# Designing a nanobody against a YokE-like PH domain

The target is a YokE-like PH domain-containing protein from Bacillaceae.

Target sequence: MEPLAKQRCIQIKQEIGLIEKKTVETSFDLLIDKDSIIAKDERFPIKSILDISYRLKEEKAIGYLYLHTTKGVRTFHIRSEPHLFIDVFKKLRRETTEFE

Starting nanobody, numbered sequentially rather than by an antibody scheme: QVQLVEYGGGSVQAGGYLRLSCVASGSVSSIVLMGWYRQAPGKERELVASILDDGRTIYADSVKGRFTISRDNAKNTVYLQMNSLKPEDTAVYYCAALTDRRPNEEYWGQGTQVTVSS

Here is the predicted structure of the unmutated complex.
Amino acid sequence: MEPLAKQRCIQIKQEIGLIEKKTVETSFDLLIDKDSIIAKDERFPIKSILDISYRLKEEKAIGYLYLHTTKGVRTFHIRSEPHLFIDVFKKLRRETTEFE
Amino acid sequence: QVQLVEYGGGSVQAGGYLRLSCVASGSVSSIVLMGWYRQAPGKERELVASILDDGRTIYADSVKGRFTISRDNAKNTVYLQMNSLKPEDTAVYYCAALTDRRPNEEYWGQGTQVTVSS
Repeated sequence: MEPLAKQRCIQIKQEIGLIEKKTVETSFDLLIDKDSIIAKDERFPIKSILDISYRLKEEKAIGYLYLHTTKGVRTFHIRSEPHLFIDVFKKLRRETTEFE
Repeated sequence: QVQLVEYGGGSVQAGGYLRLSCVASGSVSSIVLMGWYRQAPGKERELVASILDDGRTIYADSVKGRFTISRDNAKNTVYLQMNSLKPEDTAVYYCAALTDRRPNEEYWGQGTQVTVSS
């Protein structure tokens, strides 16, 4: 399956060992196709998402991407600007709703 | 910890207006957005409006042009001005807040009933 865009998201886990605290970072991609945004096993229909916003702090800080869904806000961690992802979403959102 | 208390619910005839307010207390500096949800009998709770800490607003399509969300940061209060009310707007309205400490867990108020009669 080939998505229209991707947004890299991260997960940070700190593991406490006997001598030191270790940070383990894993990643996954939010995928967007014509019908949905997909986060691993979770799918969000485009029509259920009213908007996407983000907050990206300076340097090395983990930022946040917010999906504003009809049922609540879903938050993902990001390190990069989600410009392409949001542009694709906005295009798809216009196509699934009437223009005003 | 954040506590939310809603005010302003009530009964009104179609075409009328109401103004809801939600007062936040506790760890209010950690709030990154606040909003209003509603739940009608037999339906799932749905987002009505949100306001982010930078002032951006988001509205459900069903309320655009009729409802306005706003914030008074000095009072830690968010308002929902509801104009041109319809019977379909009848629901319990809940205030919600999201914090940067628990980015996937929203805090909720107790809810306030809004009833719009035809």

All structures and binding outcomes here are computed predictions, not measurements.

## CDR2, CDR3 and the target's strands

What happens with I to T at position 58 in CDR2 and N to P at position 104 in CDR3?

Prediction: The mutant is far less likely to bind than the starting design, which remains the reference, the best design so far. Binder I58 rested against target L50, D51 and H68, while binder N104 hydrogen bonded to the backbone of target T75. The mutant cannot be placed reliably, so its contacts are unknown.

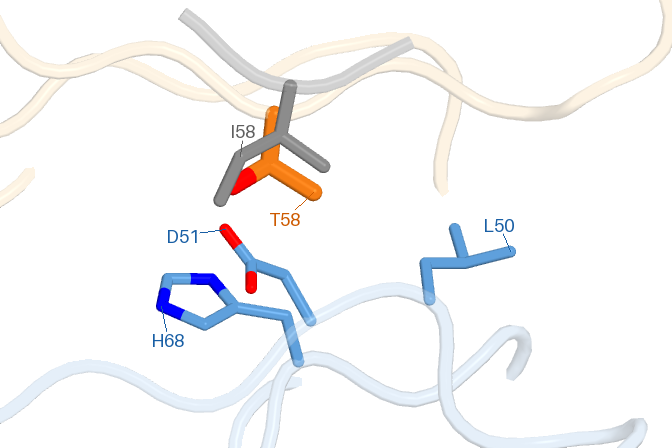
I to T at position 58 beside target L50, D51 and H68, with the old side chain gray, the new one orange and target residues blue. Only one of the repeated predictions is pictured each time, with dashes for its possible hydrogen bonds; the discussion ignores those that don't recur across predictions.

What about N to G at position 104 and E to L at position 106, both in CDR3?

Prediction: The pair is roughly neutral, and the reference stays. Glycine still hydrogen bonds to target T75, using its backbone, which may make the asparagine side chain dispensable here. Leucine, like the glutamate before it, only grazes target G72 and V73.

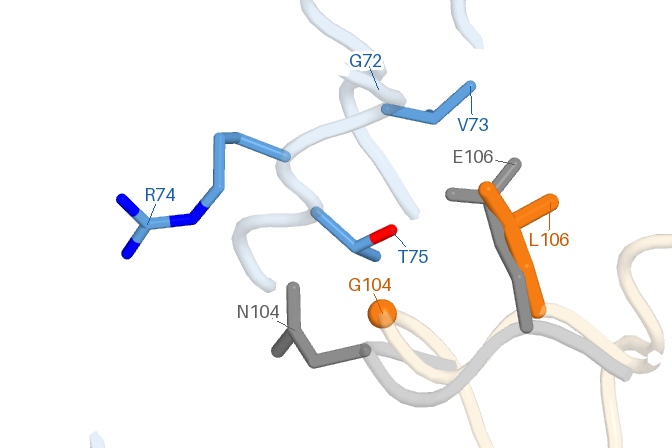
N to G at position 104 and E to L at position 106, with target G72, V73, R74 and T75.

How does R to Y at position 56 in CDR2 fare with D to E at position 100 in CDR3?

Prediction: This mutant is predicted to bind better and becomes the reference. Both old residues hardly reached the target. Now the tyrosine lies against target D51 and S53 and hydrogen bonds to D51, while the longer acid forms a salt bridge with target K57 and a hydrogen bond with Y64. Either substitution could account for the gain.

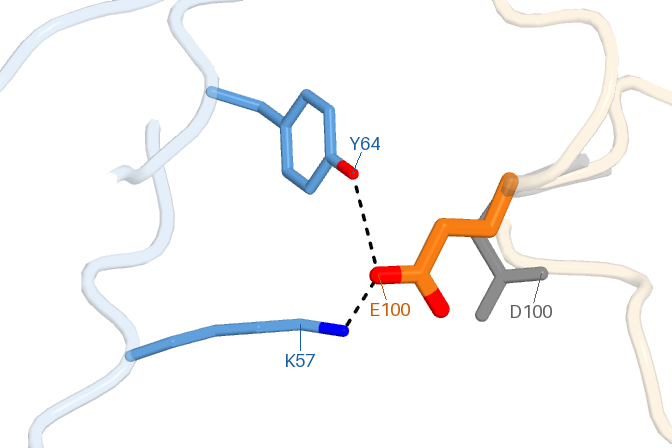
D to E at position 100, with target K57 and Y64.

## CDR1 and its neighboring loops

What follows from V to N at position 32 in CDR1 and E to G at position 100?

Prediction: The pair is strongly deleterious and is dropped. Valine only brushed target R55 and Y66, whereas glutamate engaged target K57 and Y64. Losing the acid is a plausible cause, but there is no dependable complex to check.

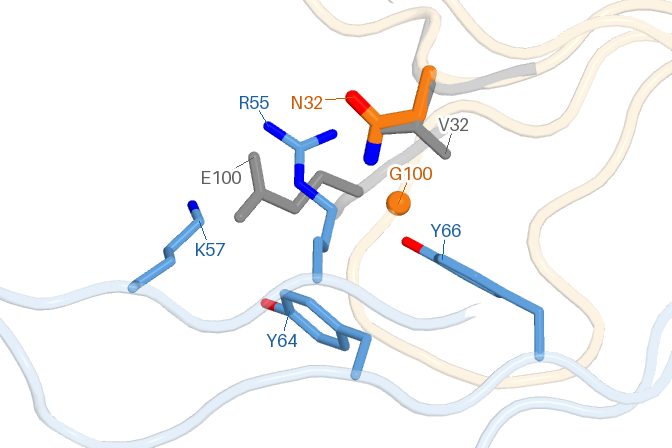
V to N at position 32 and E to G at position 100, laid onto the earlier pose by target R55, K57, Y64 and Y66.

How about L to W at position 33 in CDR1 with I to L at position 58?

Prediction: The mutant is far inferior by the score. Binder L33 touched target V73, and binder I58 met target D51 and H68. The model finds no convincing arrangement afterward, perhaps because of tryptophan's bulk or leucine's different branching.

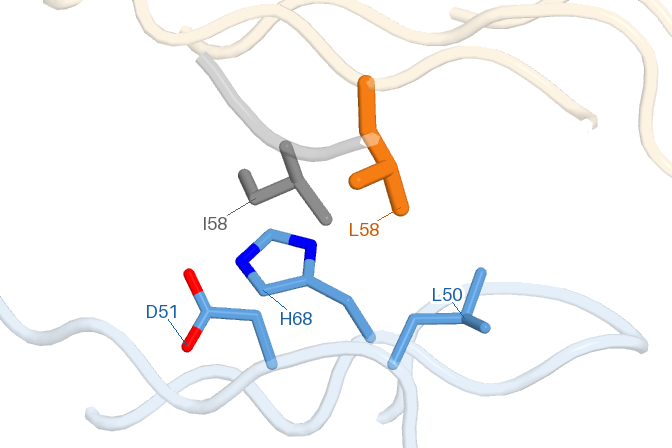
I to L at position 58, with target L50, D51 and H68.

Within CDR2, what do L to Y at position 52 and I to H at position 58 do?

Prediction: Binding becomes much less likely, by the model. Both original side chains sat by target H68, the leucine only just touching it. Two rings might crowd this spot, though the mutant's placement is too uncertain to tell.

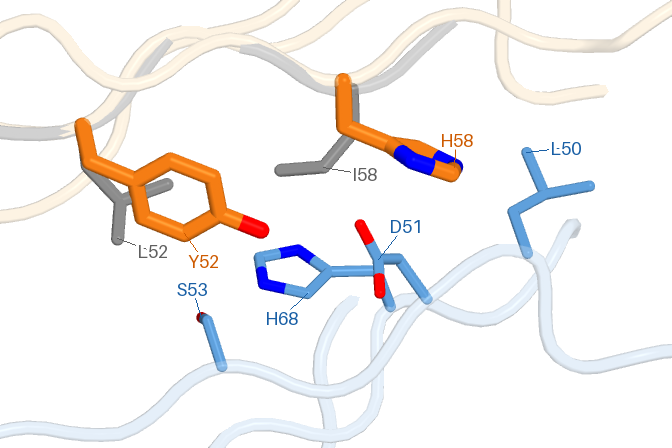
L to Y at position 52 and I to H at position 58, laid onto the earlier pose by target L50, D51, S53 and H68.

## Along CDR3 and across the sheet

What comes of R to T at position 101 and R to L at position 102 in CDR3?

Prediction: The pair is beneficial, and both substitutions enter the reference. Neither arginine held a lasting contact. Threonine now makes a backbone hydrogen bond to target Y64, and leucine settles against target H77. Binder E100 adds a salt bridge to target R55, although binder P103 lets go of target T75. Shedding positive charge may suit a loop facing target R55 and K57.

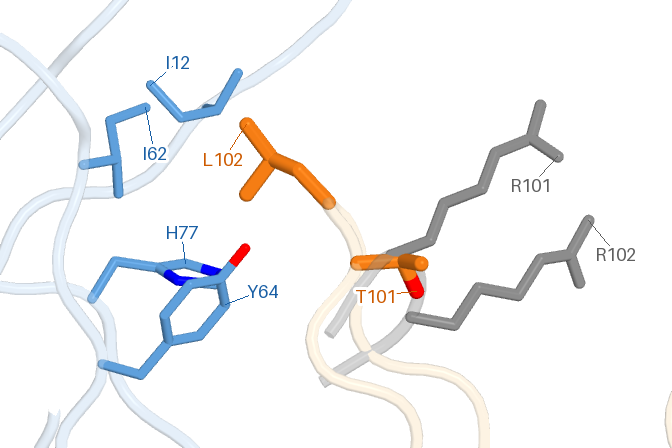
R to T at position 101 and R to L at position 102 by target I12, I62, Y64 and H77, with the old binder laid onto the new pose.

What if I to Y at position 58 accompanies N to Y at position 104?

Prediction: This is a much poorer predicted binder. Isoleucine fitted against target L50, D51 and H68, while asparagine touched target Y64 and T75 and hydrogen bonded to Y66. Tyrosine may be too large at either site, but no trustworthy pose emerges.

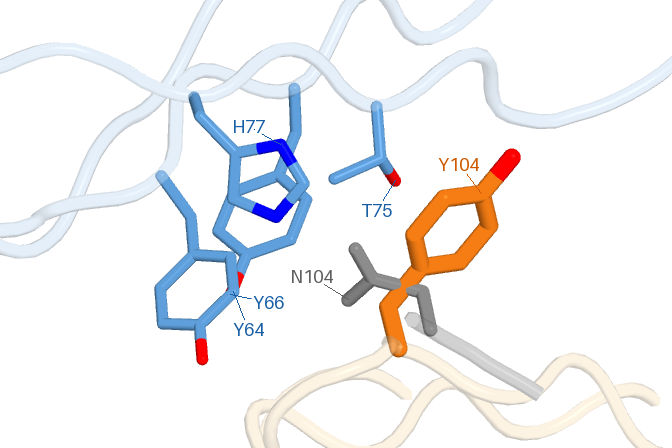
N to Y at position 104, with target Y64, Y66, T75 and H77.

And I to H at position 58 with N to T at position 104?

Prediction: The mutant is predicted to bind far worse. Histidine gains a hydrogen bond to target D51 but loses L50, and threonine keeps target T75 while giving up Y64 and Y66. The new polar bond apparently cannot offset these losses.

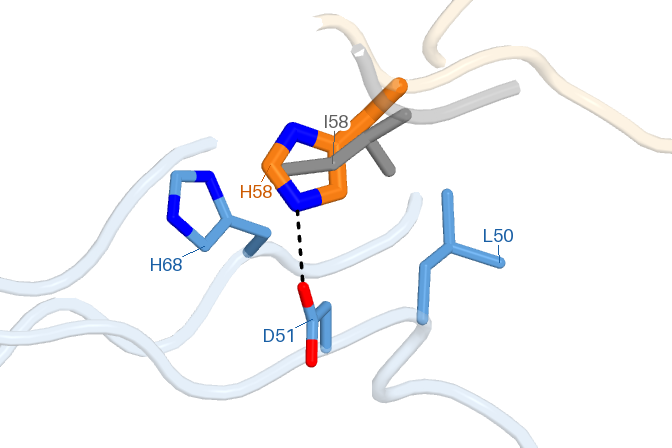
I to H at position 58, with target L50, D51 and H68.

How do E to D at position 100 and N to P at position 104 compare with the reference?

Prediction: They are inferior by the score. Aspartate keeps the salt bridges to target R55 and K57, and proline leans on target T75 and H77. However, both positions lose their hydrogen bonds to target Y66, suggesting that charge pairing is only part of this loop's job.

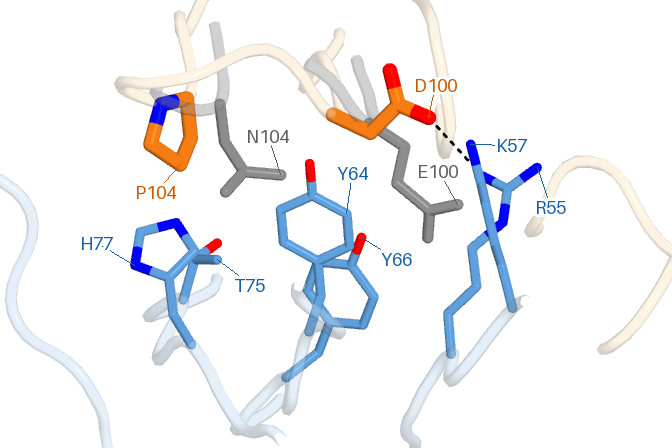
E to D at position 100 and N to P at position 104, with target R55, K57, Y64, Y66, T75 and H77.

What is the effect of D to Q at position 53 in CDR2 plus N to V at position 104?

Prediction: By the model, this mutant is far less likely to bind. Neutral glutamine gives up aspartate's salt bridge to target R55. Valine preserves contact with target Y64 and T75, but its side chain cannot hydrogen bond to Y66. Either loss may matter.

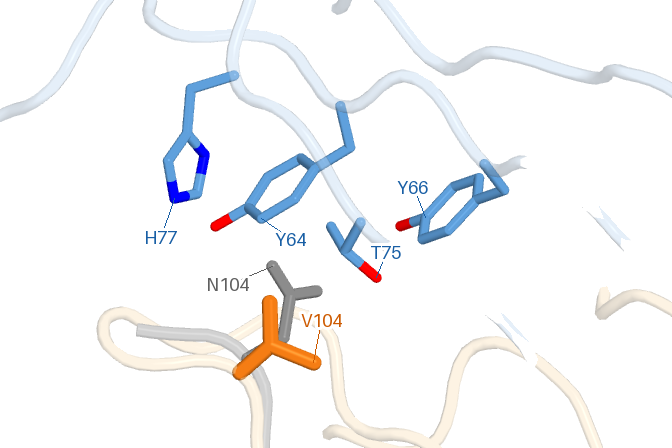
N to V at position 104, with target Y64, Y66, T75 and H77.

Where do Y to R at position 59 in CDR2 and E to P at position 100 lead?

Prediction: They are strongly deleterious. The tyrosine only skimmed target L50, but the glutamate engaged target R55, K57, Y64 and Y66. Proline removes that charge and constrains the backbone, which could explain why no reliable complex appears.

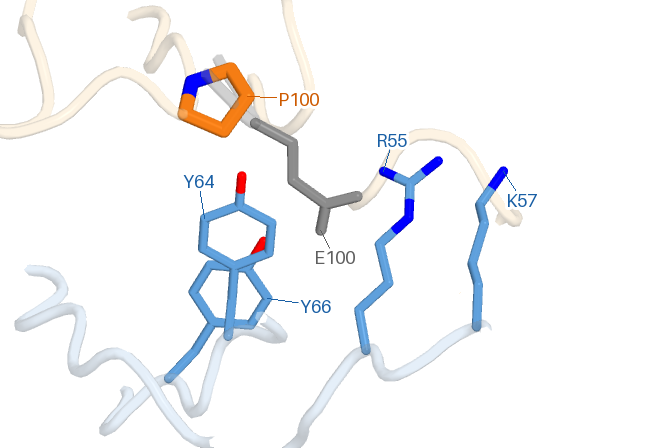
E to P at position 100, with target R55, K57, Y64 and Y66.

What about V to W at position 32 with T to L at position 101?

Prediction: The result is a far poorer predicted binder. Tryptophan makes fuller contact with target R55 and Y66, but binder E100 loses its hydrogen bond to that tyrosine. Position 101 also loses its backbone bond to target Y64. The extra packing may come at the expense of CDR3's fit.

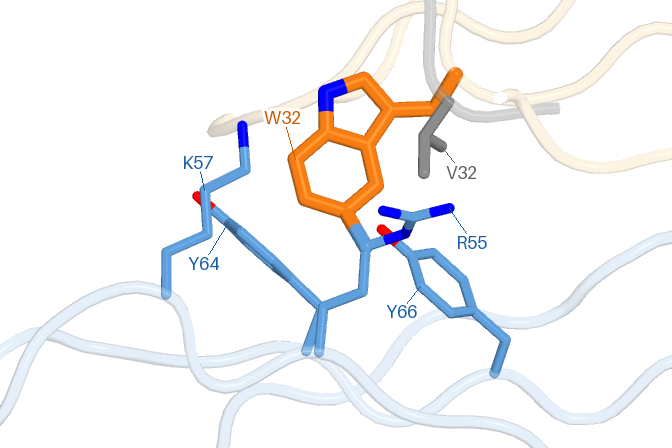
V to W at position 32, with target R55, K57, Y64 and Y66.

How does CDR3 take L to N at position 98 and L to N at position 102?

Prediction: The mutant is predicted to bind worse. Binder L98 covered target Y66, V73 and T75, and binder L102 met target H77. The polar replacements keep almost none of this, and binder E100 loses its bonds to target R55 and Y66. These sites seem to prefer nonpolar side chains.

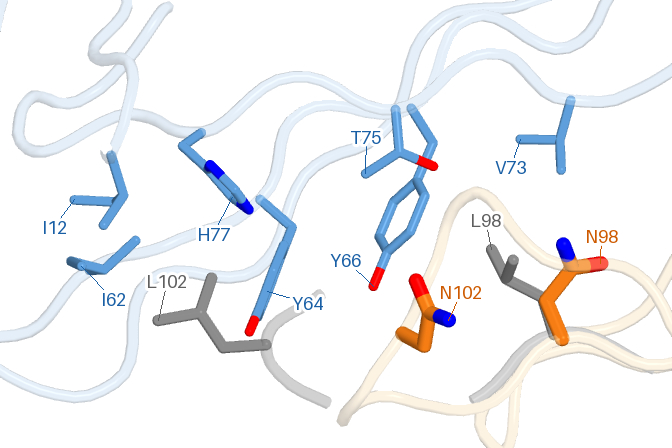
L to N at positions 98 and 102, with target Y64, Y66, V73, T75 and H77 among those drawn.

## Around target D51, R55 and Y66

What happens with L to I at position 33 and Y to R at position 56?

Prediction: This mutant is superior by the score and becomes the reference. Isoleucine keeps target H68 and V73 and also reaches Y66. The restored arginine replaces tyrosine's hydrogen bond to target D51 with a salt bridge, and bonds to the backbone of target I52. It did little in the starting design, so its value may depend on its surroundings.

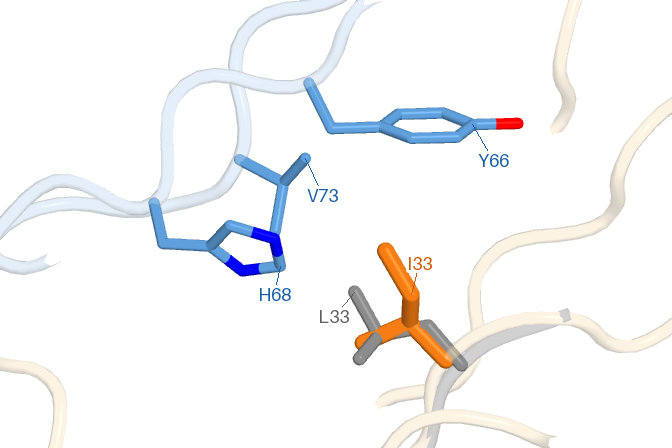
L to I at position 33, with target Y66, H68 and V73.

How does I to H at position 58 fare alongside L to S at position 102?

Prediction: The model makes binding much less likely. Histidine hydrogen bonds to target D51 but leaves L50 and H68, and the small serine loses target H77. Binder E100 also parts from target R55. Reduced nonpolar packing is a likely contributor.

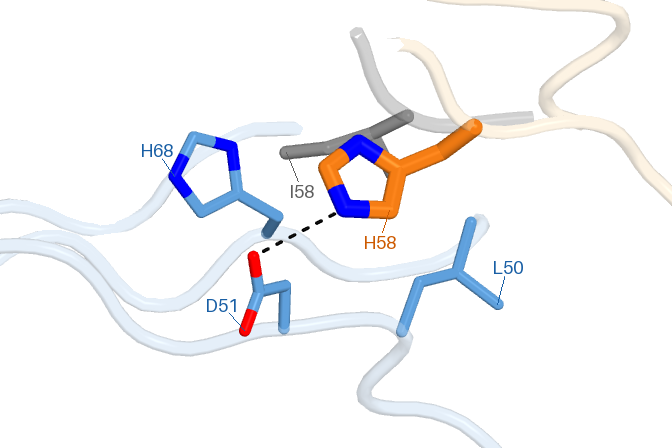
I to H at position 58, with target L50, D51 and H68.

What do I to Y at position 33 and D to E at position 53 bring?

Prediction: The pair is far inferior by the score. Tyrosine retains target V73 but loses Y66 and H68, while glutamate preserves the salt bridge to target R55. That points toward a poorly fitting ring, although the longer acid may also carry a cost.

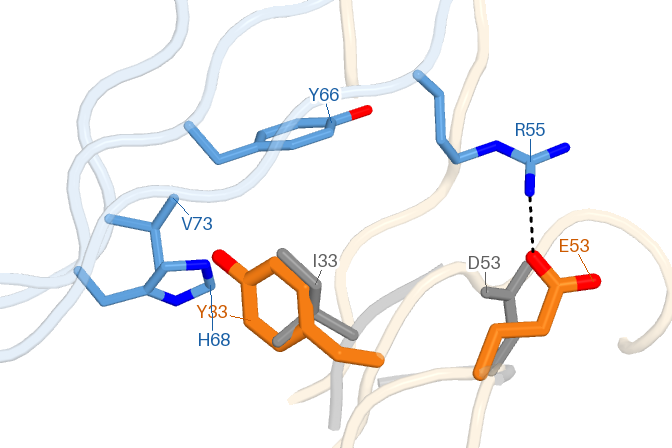
I to Y at position 33 and D to E at position 53, with target R55, Y66, H68 and V73.

What results from E to V at position 100 and L to I at position 102?

Prediction: The mutant is predicted to bind much worse, so the reference stands. Valine stays against target Y64 but cannot reproduce the salt bridge to R55 or the hydrogen bond to Y66. Position 102 shifts from target H77 to I12 and I62, which apparently does not compensate.

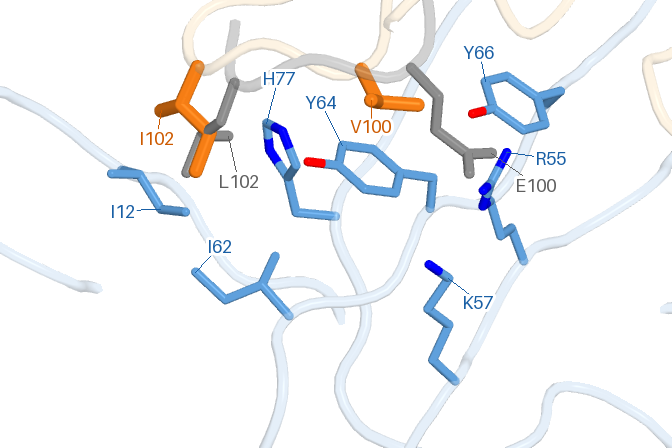
E to V at position 100 and L to I at position 102, with target I12, R55, K57, I62, Y64, Y66 and H77.

## The whole interface

The best design overall is predicted to bind far better than the start. It carries L to I at position 33, D to E at position 100, R to T at position 101 and R to L at position 102, with position 56 back to arginine.

Final sequence: QVQLVEYGGGSVQAGGYLRLSCVASGSVSSIVIMGWYRQAPGKERELVASILDDGRTIYADSVKGRFTISRDNAKNTVYLQMNSLKPEDTAVYYCAALTETLPNEEYWGQGTQVTVSS

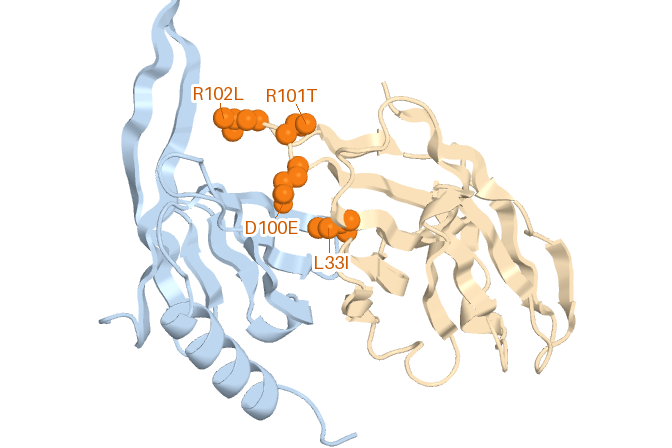
The final complex, with the target pale blue, the binder pale orange and side chains that differ from the start as orange spheres.

## What this target wants

Substitutions came in pairs, so preferences at single positions are inferences. The predictions favor aliphatic side chains over the target's strands: binder I33 and L98 against target Y66 and V73, binder I58 against target L50, D51 and H68, and binder L102 against target H77.

Around these, they favor matched charges, with binder D53 and E100 facing target R55 and binder R56 facing target D51. Binder E100 and N104 hydrogen bond to target Y66, and the backbone of binder T101 to target Y64. The framework contributes contacts that were never varied: binder Y37, E44, L47 and D61 meet target G72, K71, T70 and R93, respectively.

The predictions argue against removing the acids at 53 and 100, placing large rings at 32 or 33, and putting small polar residues at 98 or 102. They also favor leaving binder I58 alone, since every mutant that replaced it fared far worse, even when the replacement was leucine.